Reshaping a nanobody interface against a DUF4307 protein

The starting design was a nanobody set against the β-strands of a DUF4307 domain-containing protein from an unclassified Brachybacterium. All complexes described here were modeled, and the binding outcomes are predictions drawn from those models rather than measurements.

Target sequence: MFVAIVIVVGLFVAREEVRYDVLAYNHLASDRIGVDFVVTMAPGTEATCRIQAMNEGRAQVGFVETTIPAQTERRTAHHVEISTQGEAVSAEVVGCTVG

Starting nanobody, numbered sequentially along the chain: QVQLQESGGGLVAAGGSLRLSCAASGNTFRIFGMGWYRQAPGKERELVASIIATGFTLYADSVKGRFTISRDNAKNTVYLAMASLKPEDTAVYYCAAQRRTSGLVNSSDEKSYNYWGQGTQVTVSS

A model of the two together, with the target as the first chain:
Amino acid sequence: MFVAIVIVVGLFVAREEVRYDVLAYNHLASDRIGVDFVVTMAPGTEATCRIQAMNEGRAQVGFVETTIPAQTERRTAHHVEISTQGEAVSAEVVGCTVG
Amino acid sequence: QVQLQESGGGLVAAGGSLRLSCAASGNTFRIFGMGWYRQAPGKERELVASIIATGFTLYADSVKGRFTISRDNAKNTVYLAMASLKPEDTAVYYCAAQRRTSGLVNSSDEKSYNYWGQGTQVTVSS
Repeated sequence: MFVAIVIVVGLFVAREEVRYDVLAYNHLASDRIGVDFVVTMAPGTEATCRIQAMNEGRAQVGFVETTIPAQTERRTAHHVEISTQGEAVSAEVVGCTVG
Repeated sequence: QVQLQESGGGLVAAGGSLRLSCAASGNTFRIFGMGWYRQAPGKERELVASIIATGFTLYADSVKGRFTISRDNAKNTVYLAMASLKPEDTAVYYCAAQRRTSGLVNSSDEKSYNYWGQGTQVTVSS
């Protein structure tokens, strides 16, 4: 009984309202990188996502915060571009939060 | 500029199948999403299906399980396989494509589709 309750509670607590996955990133210029990503969230949810670009030394060289408007589908694809100070070799979604 | 050319429309009996094609030409490497919209007489234009270069797809609920979108990146061509067609699928079908921009581009947002074909008629008889 305890184990089942803990598992169910743990699933609720660990359940994220907004999930995200990077599909691709593209070096567009020495100072710009594009990011394609998927957002998974309940239809009607608006979320703000934070995306960063990093150089070879793993230092942040670019950052963008973008609001994903409410969608009618649970999973949707998005594109955003990040201006960088220096060459970026990668980009990632740091997090997304409701609002 | 990007030009889109549709083909494959026509008249088909209910329960039948059609395959639409849309070839993109011009400056195509900045395209994010491609897809199909449709408009029946007196109705608002609606998304049918979209696909991005990495293969992520979206479908309208009314066509899920019956329609399949696919993309040949080497040919810059998108296909819509339509099966189990119903009279309510009768519409002009438009191919559309989005340009990547520095701002947010969303594959489901009709306003972000910058390039449109002239449309191809699909008529499903009862």

The binder centered on the target strand running from Arg75 to Glu81. Its Phe32, in CDR1, lay against target Asp36, Ala77, His78 and His79. From CDR2, Ile52 met target Ala77, while Phe56 covered target Val38, Arg75, Thr76 and Ala77. In CDR3, Val105 and Ser107 made backbone hydrogen bonds with target His79 and Ala77. Salt bridges joined binder Arg30, Lys64 and Arg100 to target Glu81, Glu73 and Asp36, respectively. Each variant was made from the working design, the best obtained up to that point, and compared with it.

Val105Tyr, in CDR3, was predicted to weaken binding. Valine had rested against target His79 and bonded to its backbone, whereas the tyrosine variant could not be placed reliably on the target. A large aromatic ring may be hard to accommodate where two backbones approach so closely.

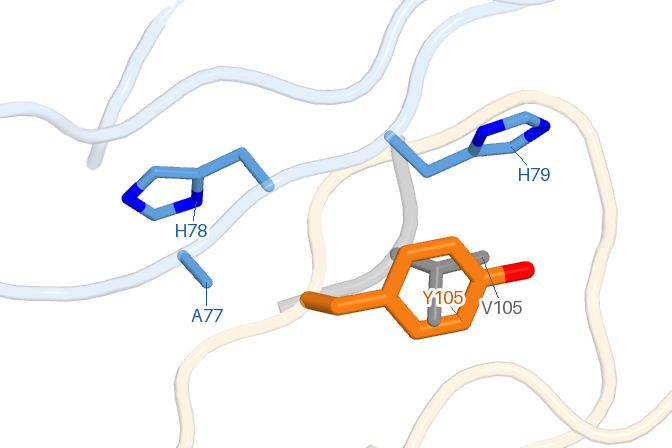
Val105Tyr beside target Ala77, His78 and His79, with the old side chain in gray, the new one in orange and target residues in blue. Dashes in these pictures mark polar contacts in a single prediction; only those that persist from model to model count as bonds in the text.

With Phe32Tyr, predicted affinity fell sharply. The phenylalanine had occupied a patch formed by target Asp36 and Ala77 to His79, and its replacement left the binding mode uncertain. Tyrosine adds only a hydroxyl, so the site probably lacked room or a suitable partner for that group.

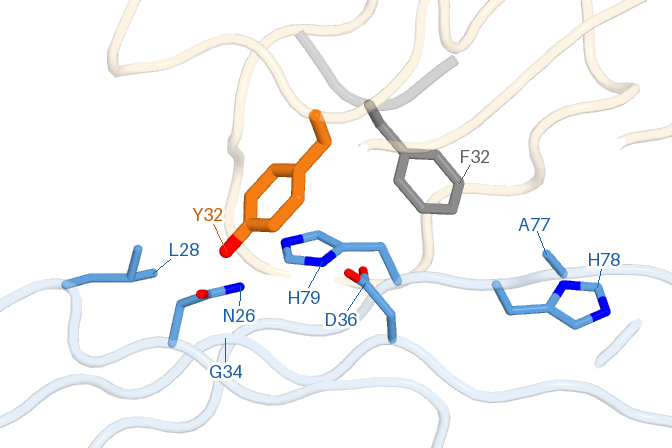
Phe32Tyr among target Asn26, Leu28, Gly34, Asp36 and Ala77 to His79.

Phe32His + Phe56Leu + Leu104His was strongly disfavored by the calculation, and no dependable complex emerged. Both phenylalanine contacts were altered, along with that of Leu104 in CDR3 with target Ile68 and His78. Smaller or more polar side chains plausibly covered these surfaces less well, but their separate effects could not be distinguished.

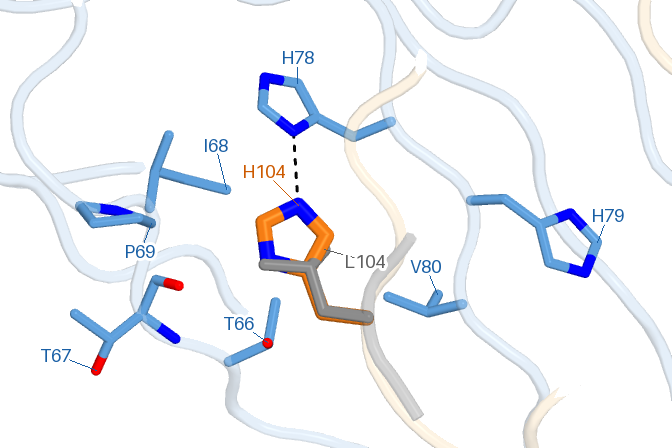
Leu104His near target Thr66 to Pro69 and His78 to Val80.

Ala53Ser + Thr54Ala + Ser102Glu was predicted to strengthen binding and became the working design. In CDR2, position 53 went from no consistent contact to grazing target Asp36, and Ala54 settled against target Leu23, which threonine had only brushed. In CDR3, Ser102 had scarcely reached target Arg32 and Glu81, but the longer, negatively charged glutamate lay along Arg32 and formed a salt bridge with it. Charge pairing and a closer nonpolar fit could both have helped, although neither was tested alone.

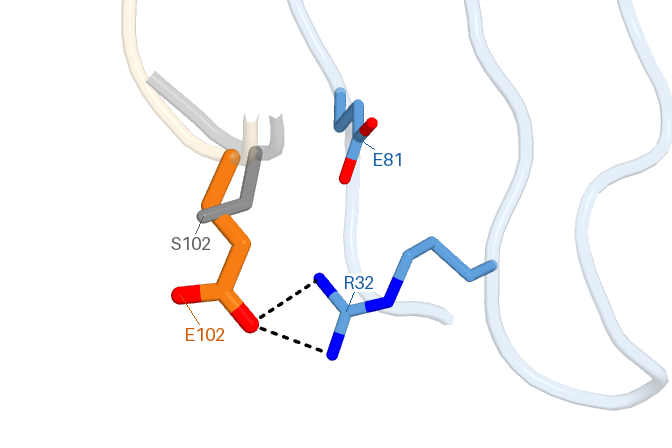
Ser102Glu with target Arg32 and Glu81.

Val105Tyr, repeated in this new background, ranked far lower. Valine had still supplied a backbone hydrogen bond to target His79, and tyrosine again left the complex poorly defined. The replacements just adopted had evidently not made the ring acceptable.

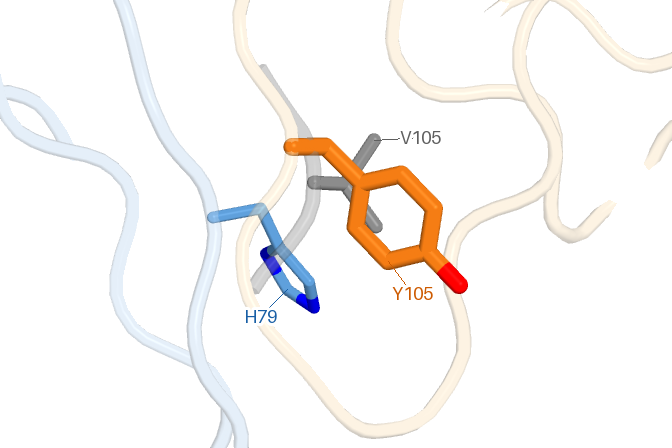
Val105Tyr next to target His79.

Phe56Tyr caused a large decrease in predicted affinity. The ring kept its contacts with target Val38, Arg75 and Ala77 and gained a hydrogen bond to the Arg75 backbone. However, it lost target Thr76, and binder Ser108 no longer bonded to target Gln71. An added hydrogen bond need not be a net gain, and here it may have come at the expense of the ring's fit.

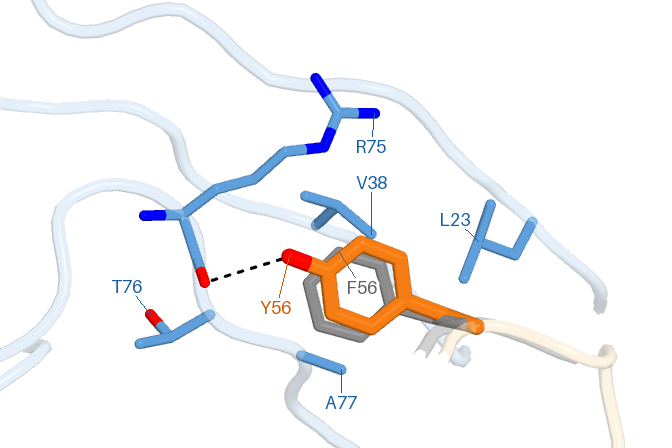
Phe56Tyr with target Leu23, Val38 and Arg75 to Ala77.

Val105Phe was also predicted to weaken binding greatly. The backbone pairing with target His79 gave way to a hydrogen bond involving target His78, and binder Phe32 lost contact with target Ala77. Since phenylalanine has no hydroxyl, ring bulk was the likelier problem shared with tyrosine at this position.

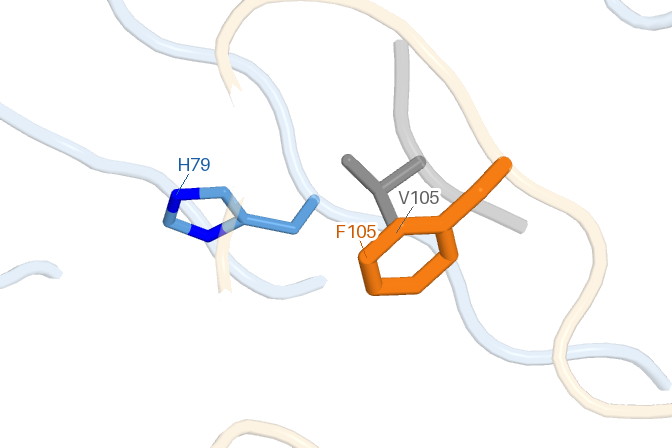
Val105Phe beside target His79.

Phe29Ile + Ala54Ser + Asn106Glu ranked lower. Position 29, in CDR1, had no lasting target contact with either side chain. Glu106, in CDR3, preserved asparagine's hydrogen bond to target Gln71 and its contact with His78, and also reached Pro69, while binder Leu104 gained target Val80. Ser54, however, only skimmed target Leu23, where alanine had fitted closely. A polar group may suit that leucine poorly, though the other replacements could have contributed.

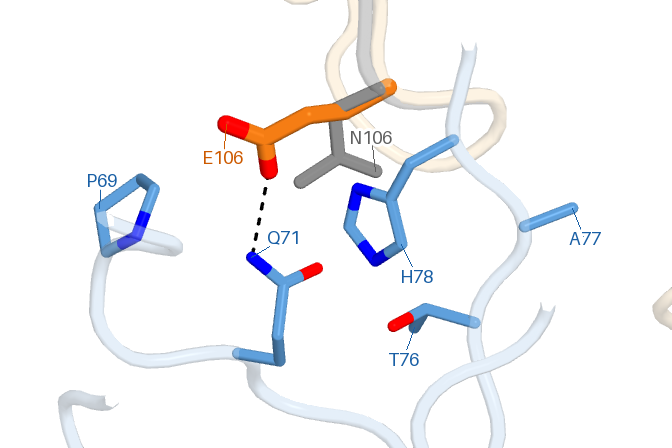
Asn106Glu with target Pro69, Gln71 and Thr76 to His78.

Predicted affinity fell with Leu104Pro. The nanobody adopted a different orientation, in which position 104 left target Ile68 and His78 for Val22 and Tyr25. Proline restricts the backbone and has no amide hydrogen to donate, so it may have been incompatible with the earlier path of CDR3.

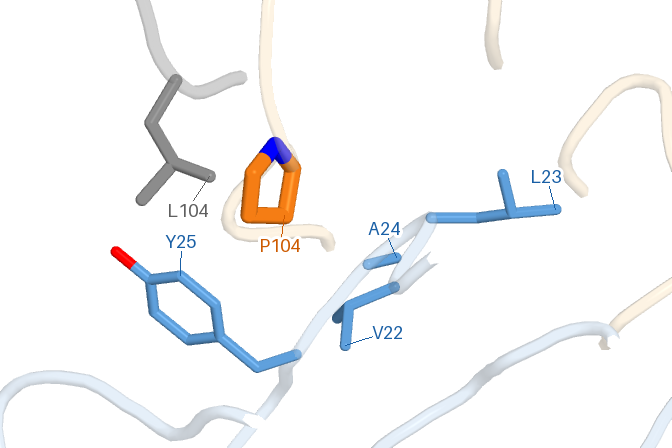
Leu104Pro near target Val22 to Tyr25, with the old binder overlaid on the new pose.

The calculation disfavored Thr101Val + Glu102Asn + Val105Leu, all in CDR3. Position 101 remained at the fringe of target His79 and Glu81, and Leu105 retained the backbone bond to His79. Neutral Asn102 lay against target Glu81 and gave up the salt bridge to Arg32, while binder Ser107 lost a hydrogen bond to the target Ala77 backbone. Removal of the charge pair was a reasonable, but not isolated, explanation.

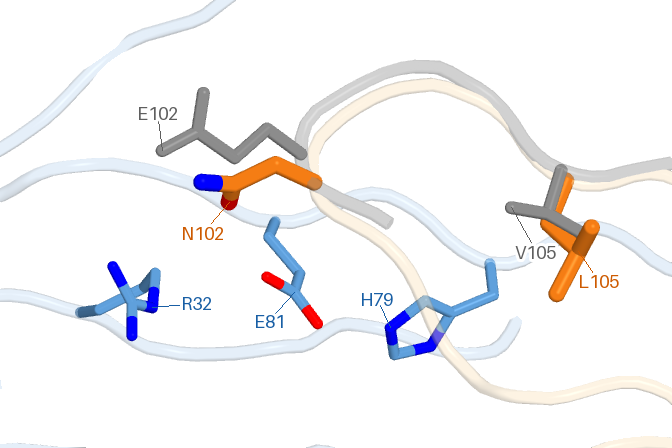
Glu102Asn and Val105Leu with target Arg32, His79 and Glu81.

Ile52Thr lowered predicted affinity steeply. Isoleucine had made a nonpolar contact with target Ala77, and with threonine the model found no trustworthy arrangement. Both side chains are β-branched, which suggested that isoleucine's greater size and hydrophobicity mattered.

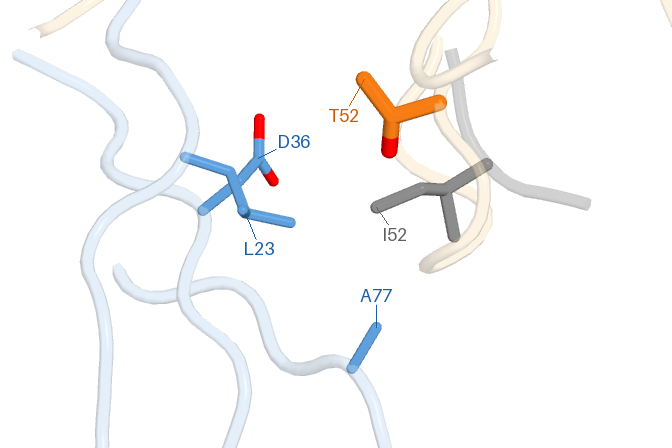
Ile52Thr with target Leu23, Asp36 and Ala77.

Leu104Val was predicted to weaken binding. Valine kept target His78 but exchanged Ile68 for Thr66, and binder Ser107 lost a hydrogen bond to the target Ala77 backbone. The shorter side chain may have filled the space less well and unsettled the neighboring part of the loop.

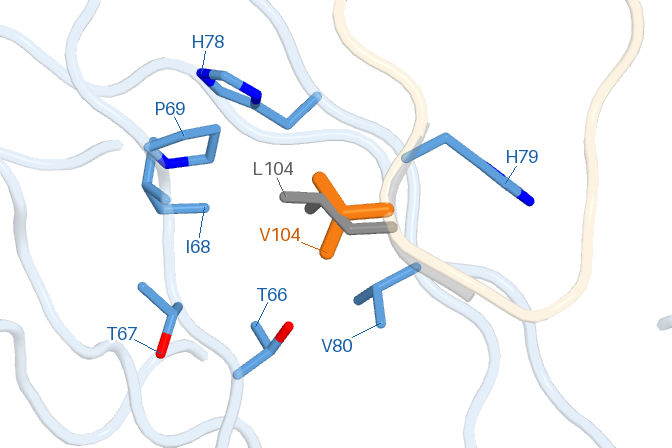
Leu104Val near target Thr66 to Pro69 and His78 to Val80.

Predicted affinity rose with Thr28Ile + Leu104Ile + Asn106Leu, which became the working design. Position 28, in CDR1, had no stable target contact before or after. Ile104 traded leucine's contacts with target Ile68 and His78 for a backbone hydrogen bond to His79. Leu106 likewise traded asparagine's contacts with target Gln71 and His78 for a backbone bond to Ala77. CDR3 thus appeared to have shifted its register along the target strand.

Elsewhere in that complex, binder Glu102 gained contact with target Val80 and a bond to the Glu81 backbone, though it also approached the like charge of Glu81. Binder Arg30 lost its salt bridge to target Glu81, and binder Phe32 lost target Asp36 and Ala77. The new strand pairing may have outweighed these losses, but no single replacement could be credited.

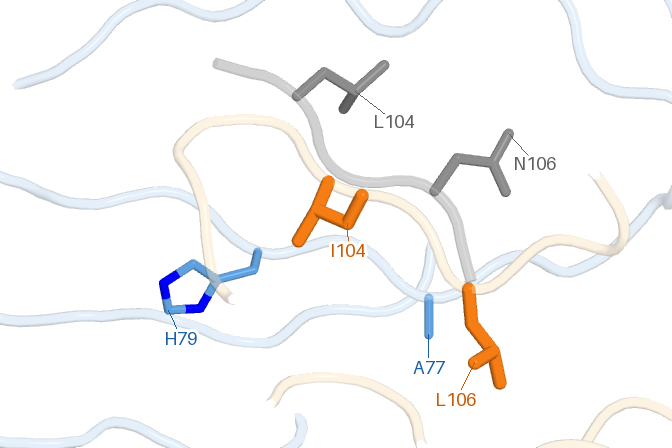
Leu104Ile and Asn106Leu with target Ala77 and His79, with the old binder overlaid on the new pose.

Leu106Phe ranked much lower. The backbone bond to target Ala77 survived, and the phenylalanine also rested against that residue. Binder Phe32 regained target Ala77, and binder Val105 reached target Pro69. These added contacts did not explain the decline.

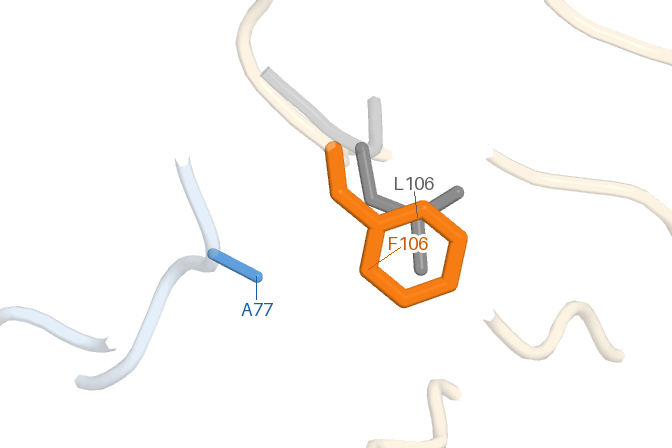
Leu106Phe beside target Ala77.

Gly103Ser + Ile104Leu + Leu106Ile produced a large fall in predicted affinity. Position 103 exchanged glycine's backbone bond with target His79 for a hydrogen bond to target Thr66. Positions 104 and 106 kept their backbone bonds to target His79 and Ala77, with Ile106 also lying against Ala77. Binder Glu102 recovered its salt bridge to target Arg32 but lost Val80 and its bond to the Glu81 backbone. The mixed gains and losses did not reveal which replacement was costly.

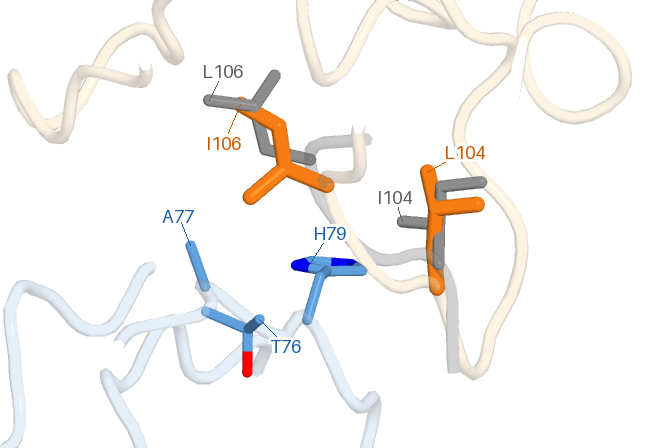
Ile104Leu and Leu106Ile with target Thr76, Ala77 and His79.

Leu58Asp, in CDR2, was heavily disfavored by the calculation. Leucine had lain against Glu73 in a target loop, whereas aspartate held no persistent contact, perhaps because the two carboxylates repelled each other. The whole binder shifted. Its Phe32 moved from target His78 and His79 to Asp36 and Ala77, and its Gly55 bonded to target Arg75, but Ile104 lost the backbone bond to target His79.

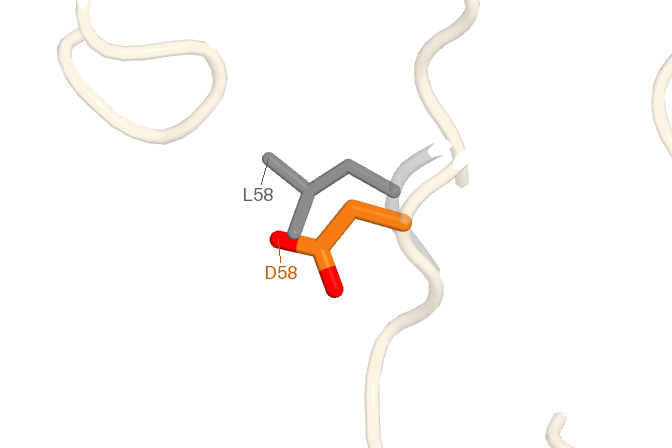
Leu58Asp, with the old binder overlaid on the new pose and no target residue near enough to be drawn.

Gly103Ser alone was predicted to strengthen binding greatly and was carried forward. Serine gave up glycine's backbone bond to target His79 and made only glancing contact with target Thr66, His79 and Val80. The gains lay with its neighbors, as binder Arg100 formed a salt bridge to target Glu81 and binder Glu102 formed one to target Arg32. Glu102 also left target Val80, escaped the like charge of Glu81, and replaced its earlier bond to that residue with a backbone-to-backbone one.

Serine is less flexible than glycine and may have held the loop in a shape that favored these pairings. Because the same replacement had ranked far lower alongside Ile104Leu + Leu106Ile, one or both of those changes evidently carried the penalty. Even isomeric side chains were not interchangeable there.

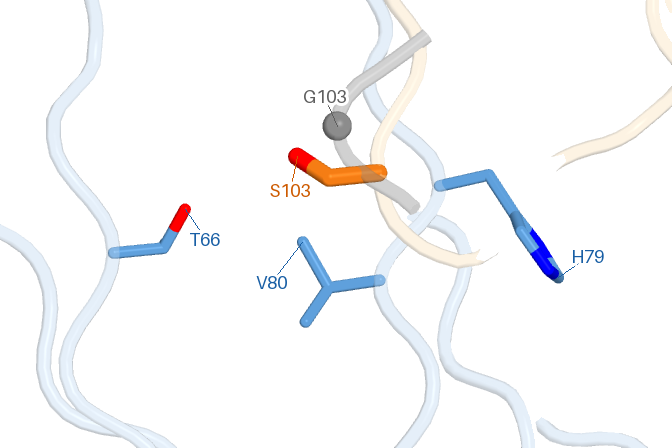
Gly103Ser with target Thr66, His79 and Val80.

With Leu58Val + Arg100Lys + Thr101His, predicted affinity decreased. Val58 lost leucine's contact with target Glu73, and His101, like threonine, only skirted target His79 and Glu81. Lys100 stayed against target His79 but lacked arginine's salt bridge to Glu81, and binder Glu102 lost its bridge to target Arg32. Binder Arg30 took up target Glu81 and binder Phe32 regained target Ala77, apparently without making up the difference. Arginine's broad guanidinium group may suit this site better than lysine's amine, although that change was not isolated.

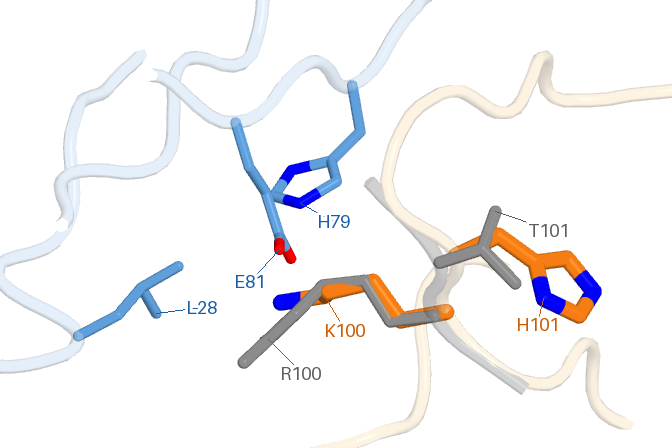
Arg100Lys and Thr101His with target Leu28, His79 and Glu81.

The best design overall therefore carried Thr28Ile + Ala53Ser + Thr54Ala + Ser102Glu + Gly103Ser + Leu104Ile + Asn106Leu. It ranked far higher than the starting nanobody, and its interface was modeled with confidence.

Final sequence: QVQLQESGGGLVAAGGSLRLSCAASGNIFRIFGMGWYRQAPGKERELVASIISAGFTLYADSVKGRFTISRDNAKNTVYLAMASLKPEDTAVYYCAAQRRTESIVLSSDEKSYNYWGQGTQVTVSS

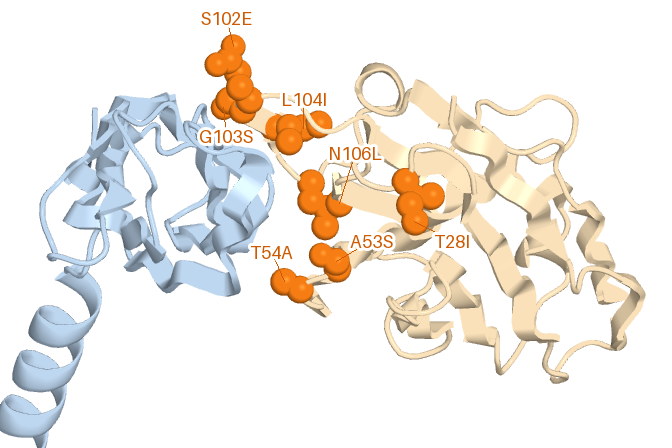
The whole final complex, with the target in pale blue, the binder in pale orange and side chains that differ from the start as orange spheres.

The predictions favored a binder that paired its CDR3 backbone with the target strand, using Glu102, Ile104 and Leu106 opposite target Glu81, His79 and Ala77. Serine was preferred to glycine at binder position 103, and a compact valine at 105 lay against target His78. Binder Phe32 covered target His78 and His79, while Phe56 covered target Val38 and Arg75 to Ala77. Nonpolar side chains were also favored at binder Ile52, at Leu58 beside target Glu73 and, less certainly, at Ala54 against target Leu23. Complementary charges completed the interface, with binder Arg100 facing target Glu81 and binder Glu102 facing target Arg32.

The calculations disfavored tyrosine at binder positions 32 and 56, threonine at 52, an acidic residue at 58, proline or valine at 104, and aromatic rings at 105 or 106. In the models, this target rewarded closely fitted side chains that preserved strand pairing and salt bridges more than it rewarded additional contacts.